The target was the HTH-type transcriptional regulator KmtR from Thiomonas sp.

Target sequence: MVAEETIELLRAMANRRRLILLSLLLDGEHNVSALQALSGHTQACVSQHLAVMRKARLVAAQRRGHSVVYRLQPQVAGAVRELLGACLAPT

Starting nanobody (numbered sequentially along the chain): QVQLQESGGGLVQPGGSLRLSCAASGFTGGSPPMRWYRQAPGEEREFVAFITRSLGITNYADSVKGRFTISRDNGKNTLYLQMNSLKPEDTAVYFCVAVDRRQRVSWGQGTQVTVSS

A model of the two together, with the target as the first chain:
Amino acid sequence: MVAEETIELLRAMANRRRLILLSLLLDGEHNVSALQALSGHTQACVSQHLAVMRKARLVAAQRRGHSVVYRLQPQVAGAVRELLGACLAPT
Amino acid sequence: QVQLQESGGGLVQPGGSLRLSCAASGFTGGSPPMRWYRQAPGEEREFVAFITRSLGITNYADSVKGRFTISRDNGKNTLYLQMNSLKPEDTAVYFCVAVDRRQRVSWGQGTQVTVSS
């Protein structure tokens, strides 16, 4: 039996734009402005996809001084790294 | 704050090739995330390509897929863009951009690429 949380996590990953954001978050935490600059997507697009990934517990928002940054949830970061490395990284 | 210097631009005929470089300095810790943008006259800046630091995952704008290849030299903190099969539509100023650990975005001065017969 596959837990509903696992299904929700996989659904949240099944999107080109979200995979790009996840790949950027593998390199470290970023705020929305940095993700906008690094991805080339609009702020609204980035914020919408971050909300989806946060609801699925792929990412977390964290306060850093006066700003909010996003990072991969610690409990899934290893699995995300392995999946993206196996599926997307060049040979 | 990160400092970026692009190079390798020039005039080339359609179908030709160029290799751009972007050297990053002025950062602490590991090299910053970096990517390429371009801006044609009268247009907004357009995303071109990125490569992730840890896994080397690449992403390209649809307009350049199959013709451009992004790569990185971690030891020298340099980002490269190999541009093949160049078209007049590729004429633009090419910029690299980086984000530092304080989430500050830095842009290079840019290097001109002109594809014309």

All structures and effects on binding described here were computed, and none was measured in a laboratory.

## Trial 1: Q103->L

With Q103->L made, the binder was predicted to bind the target far worse. In CDR3, Q103 had hydrogen-bonded to the target's H30 and to the backbone of E29 and N31, while resting against H30 and N31. The variant could not be placed reliably on the target. Leucine has no side-chain amide to make those bonds, which probably explained the loss.

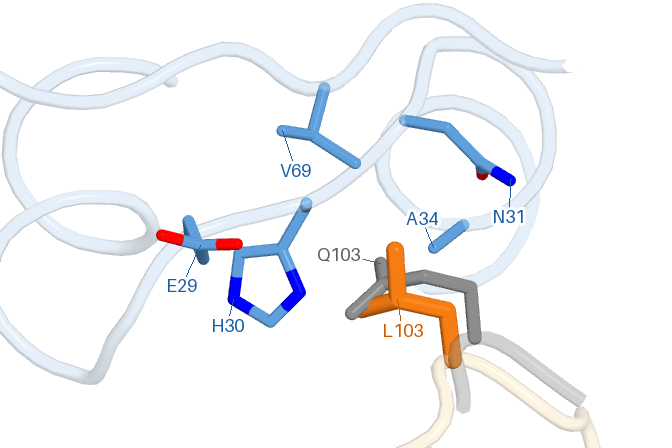
Q103->L beside the target's E29, H30 and N31, with the old side chain in gray, the new one in orange and target residues in blue. Here and below, any dashes link polar atoms that lie close in one sampled model; some don't hold up in repeat predictions, and the text doesn't count them.

## Trial 2: V105->P

The binder was modified through V105->P, and its predicted affinity fell. V105, in CDR3, had lain against A37 on a target helix, and with proline the binding position became uncertain. Proline restricts the backbone and removes its NH, so it may have disturbed the shape of CDR3.

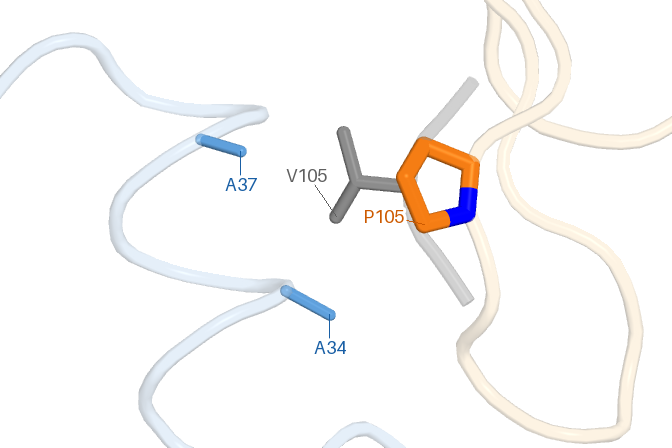
V105->P near the target's A34 and A37.

## Trial 3: T52->I + R53->V

The T52->I + R53->V variant's modelled grip was far looser than before. In CDR2, T52 had touched the target's S23, and R53 had leaned on D27 and hydrogen-bonded to it. No dependable arrangement emerged for the variant. Two greasy, branched side chains may have suited this polar patch poorly, but neither change could be blamed individually.

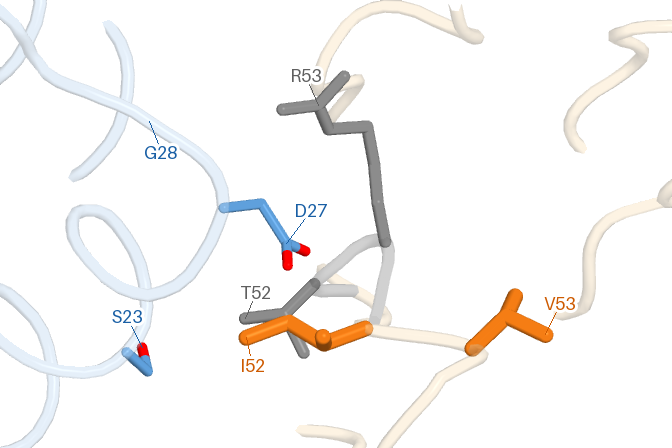
T52->I + R53->V with the target's S23, D27 and G28.

## Trial 4: V99->F

Once V99->F was made, the binder was expected to bind far worse. V99, in CDR3, had nestled against A34 and L38 on the same target helix as A37. With phenylalanine, the complex could not be modelled with confidence. The ring was probably too bulky for a space that valine already filled.

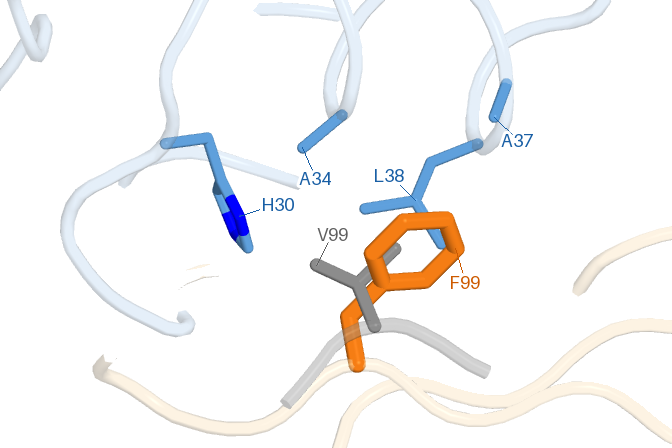
V99->F among the target's H30, A34, A37 and L38.

## Trial 5: R53->K

R53->K altered the binder, and its computed affinity held roughly steady. Lysine kept the packing against the target's D27 and the hydrogen bond made by the binder's own backbone. It lost arginine's bond to the D27 backbone, which therefore seemed dispensable. The starting design remained the current lead.

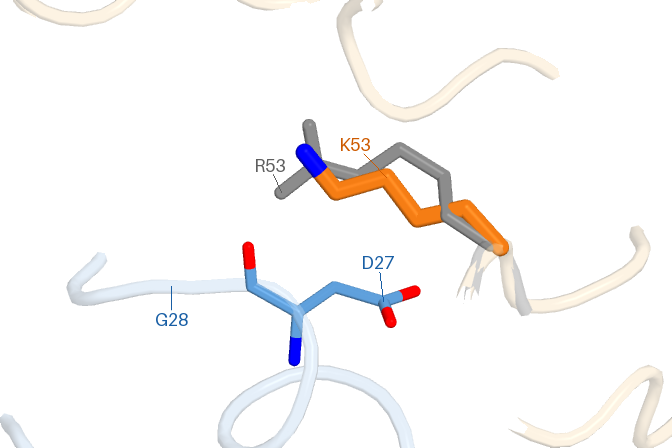
R53->K next to the target's D27 and G28.

## Trial 6: R53->N

The R53->N variant's predicted grip was about as tight as before. Asparagine kept the same contacts with the target's D27 as lysine had, although the binder's L55 slipped away from the target's G85. Since a short, neutral residue served about as well, a positive charge appeared unnecessary here. The change was not kept.

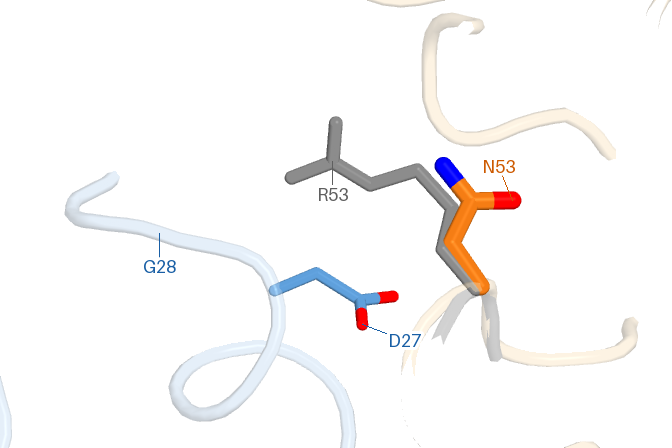
R53->N alongside the target's D27 and G28.

## Trial 7: R35->Q + L55->I

With R35->Q + L55->I made, the binder was predicted to bind far better. In CDR1, R35 had pressed on the target's A37 and L38 and hydrogen-bonded to the L38 backbone, whereas Q35 simply rested on L38. In CDR2, I55 kept leucine's hydrophobic contacts with the target's L26 and L84 but lost G85.

The new contacts appeared in the binder's framework: Y37 hydrogen-bonded to the backbone of the target's Q36, and F47 reached the target's S39. This suggested that the framework had settled more snugly, though the trial could not divide the credit between the changes. Both were carried forward in the current lead.

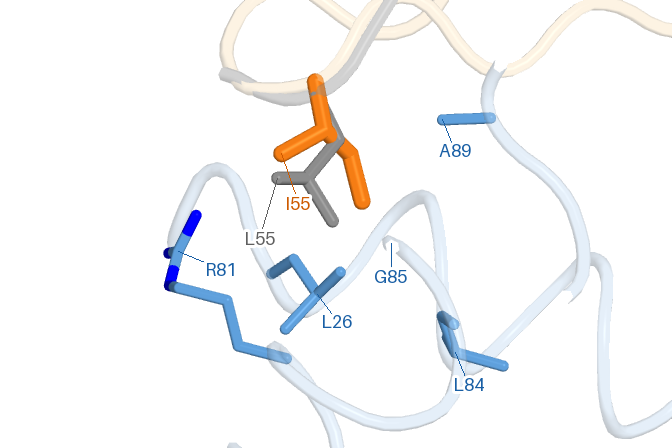
L55->I with the target's L26, R81, L84, G85 and A89.

## Trial 8: Q103->W

The binder was modified through Q103->W, and its predicted affinity fell sharply. Tryptophan kept a hydrogen bond to the target's E29 backbone and spread over H30, N31, A34 and V69, but lost the bonds to H30 and N31. Elsewhere, the binder's Y37 lost its bond to the target's Q36 and its packing on A37, and the binder's R53 stopped leaning on D27. The added surface apparently could not repay the lost bonds and disturbed fit.

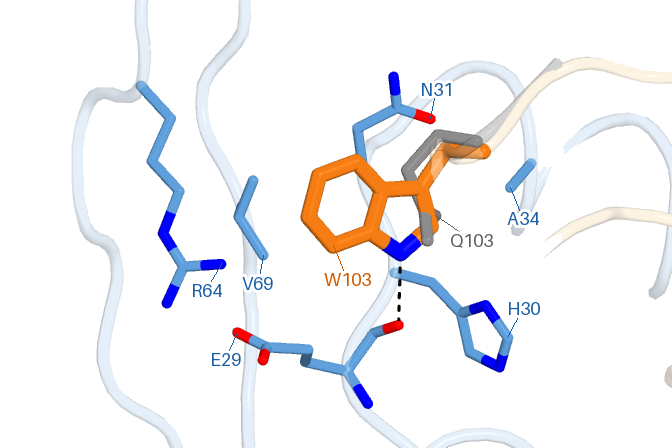
Q103->W among the target's E29, H30, N31, A34 and V69.

## Trial 9: Q103->L

The Q103->L variant of the current lead had a far looser modelled grip. This time its contacts could be read: leucine lay against the target's H30, N31 and V69, with none of glutamine's hydrogen bonds. Together with the tryptophan result, this suggested that the site needed polar partners more than extra hydrophobic contact.

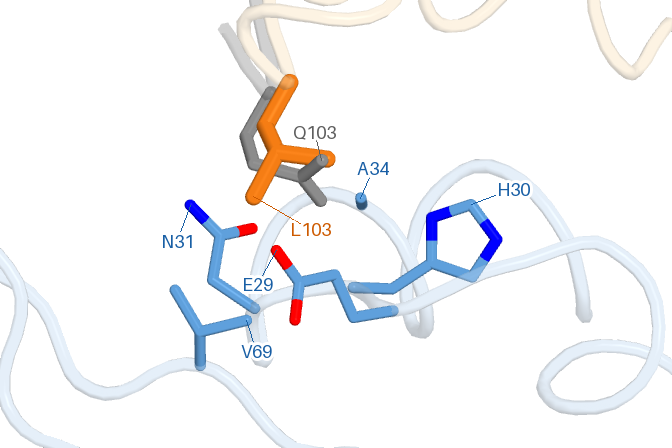
Q103->L facing the target's E29, H30, N31 and V69.

## Trial 10: P33->V + V105->I

Once P33->V + V105->I was made, the binder was expected to bind worse. In CDR1, V33 kept proline's contact with the target's L38 and added D27, while I105 sat on the target's A37 as valine had. Hydrogen bonds were lost elsewhere, from the binder's Y37 to the target's Q36 backbone and from the binder's N59 to the target's R16. The binder may have shifted, but either change could have caused that.

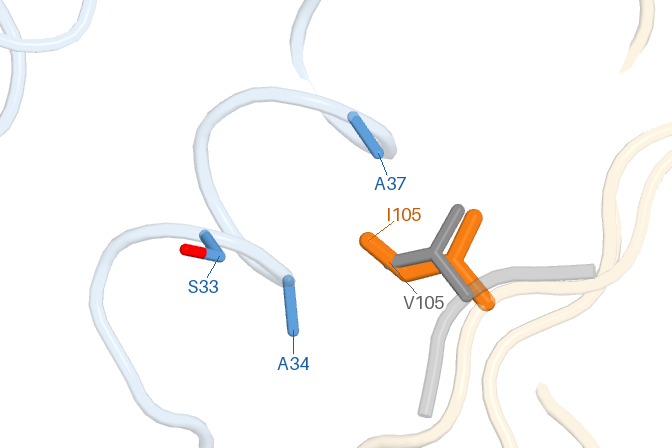
V105->I near the target's S33, A34 and A37.

## Trial 11: P33->I

P33->I altered the binder, and its computed affinity dropped steeply. Proline had sat against the target's L38, and the isoleucine variant had no trustworthy placement. Isoleucine is also hydrophobic, so proline's compact shape or its stiffening of CDR1 was probably what mattered.

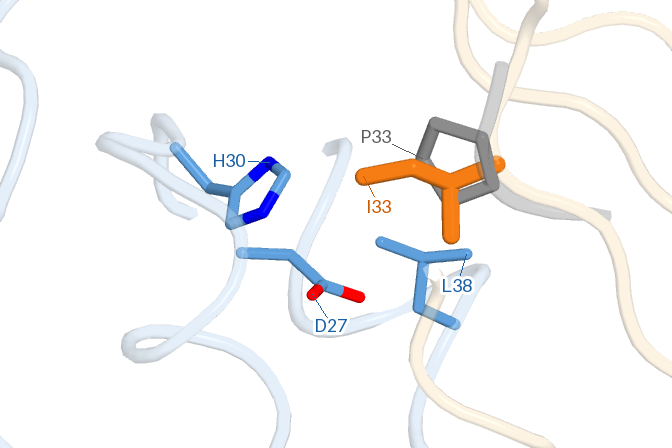
P33->I beside the target's D27, H30 and L38.

## Trial 12: V99->S

The V99->S variant's predicted grip was far looser than before, and its position on the target was left unresolved. Small, polar serine presumably could not replace valine's hydrophobic contact with the target's A34 and L38. As phenylalanine had also fared badly, the site seemed to need a nonpolar side chain of modest size.

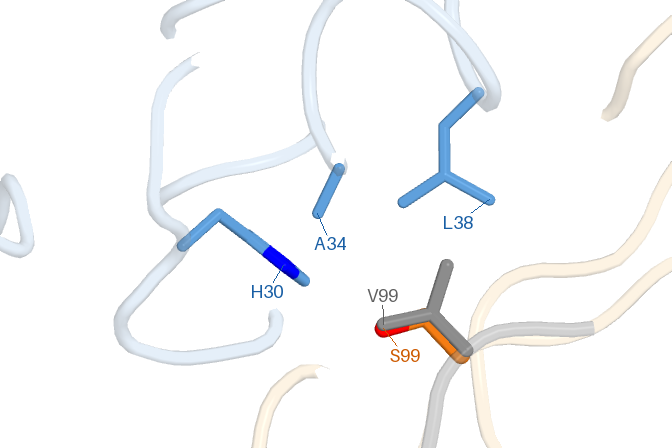
V99->S with the target's H30, A34 and L38.

## Trial 13: Q35->R

With Q35->R made, the binder was predicted to bind far worse. This restored the original arginine while keeping I55, and no convincing complex resulted. Glutamine, resting on the target's L38, was therefore important to the current lead, and I55 alone did not reproduce the gain of trial 7. Arginine's length or charge may have been awkward beside that leucine.

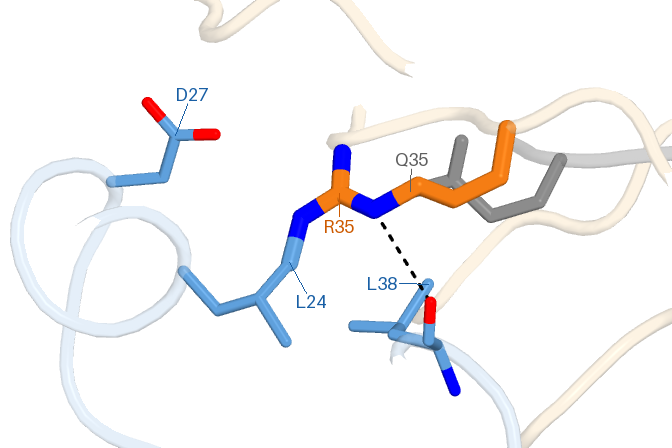
Q35->R near the target's L24, D27 and L38.

## Trial 14: R53->E

The binder was modified through R53->E, and its predicted affinity rose. Glutamate kept only the hydrogen bond from its own backbone to the target's D27, and the binder's N59 lost its bond to the target's R16. The contacts did not explain the gain, especially as an acid now sat beside an acid. Arginine, lysine, asparagine and glutamate had all retained the backbone bond, suggesting that it was this position's main contribution. E53 joined the current lead.

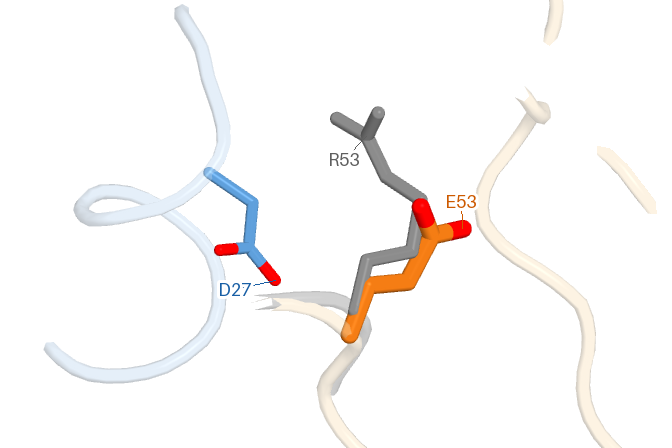
R53->E next to the target's D27.

## Trial 15: Q35->Y

The Q35->Y variant's modelled grip was far looser than before. Glutamine had fitted against the target's L38, whereas tyrosine left the binding arrangement in doubt. Tyrosine is neutral, so size offered a better shared explanation than charge for its result and arginine's.

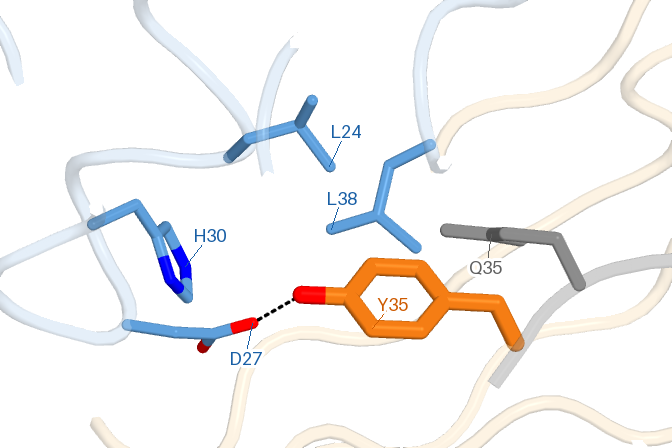
Q35->Y among the target's L24, D27, H30 and L38.

## Trial 16: P33->I

When P33->I was made in the current lead, now carrying E53, the binder was expected to bind far worse. Replacing the proline that lay on the target's L38 again left no reliable placement. The repeat supported the inference that this spot needed proline's shape or rigidity.

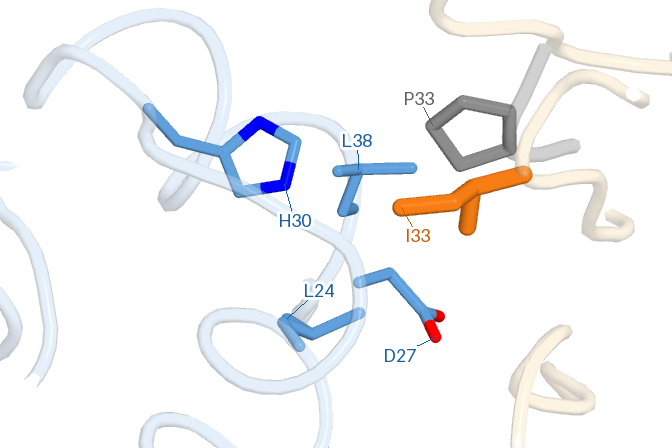
P33->I with the target's L24, D27, H30 and L38.

## Trial 17: F50->L

F50->L altered the binder, and its computed affinity rose. In CDR2, F50 had covered I20 and L24 on a target helix; leucine kept I20, gave up L24 and reached S39. The binder's T52 gained a hydrogen bond to the target's S23 and its I55 reached A89, while its I57 lost touch with L84. The smaller, still hydrophobic side chain may have let CDR2 settle closer to the helix. The change was kept.

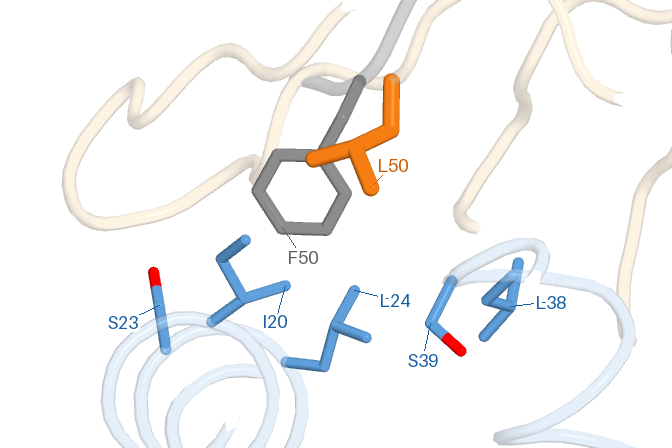
F50->L among the target's I20, S23, L24, L38 and S39.

## Final design

The best design overall carried R35->Q + F50->L + R53->E + L55->I. It was predicted to bind far better than the starting nanobody, with a confidently modelled interface.

Final sequence: QVQLQESGGGLVQPGGSLRLSCAASGFTGGSPPMQWYRQAPGEEREFVALITESIGITNYADSVKGRFTISRDNGKNTLYLQMNSLKPEDTAVYFCVAVDRRQRVSWGQGTQVTVSS

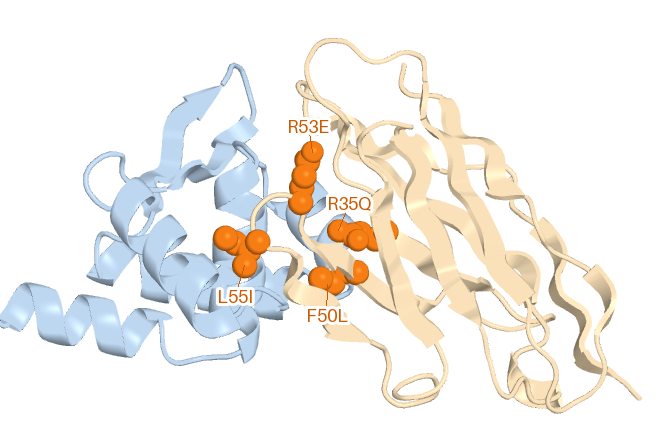
The whole final complex, with the target in pale blue, the binder in pale orange and the side chains that differ from the start as orange spheres.

## What the target wants from a binder

The predictions favored compact side chains against the target's A34, A37 and L38: proline at binder position 33, glutamine at 35, and valine at 99 and 105. The binder's Y37 and F47, never varied, extended this contact along the target's A37 to G40. At binder position 103, glutamine was preferred, probably for its hydrogen bonds to the target's E29, H30 and N31.

In CDR2, the predictions favored leucine over phenylalanine at 50, against the target's I20. The binder's T52 hydrogen-bonded to S23, while its I55 and I57 covered the hydrophobic patch formed by the target's L26, L84 and L88, though isoleucine's advantage at 55 was never isolated. The backbone at binder positions 53 and 54 held the target's D27. Position 53 tolerated varied polar side chains, with glutamate faring best despite its like charge.

The predictions argued against larger residues at binder positions 33, 35 and 99, serine at 99, hydrophobic replacements at 103, proline at 105, and isoleucine and valine together at 52 and 53.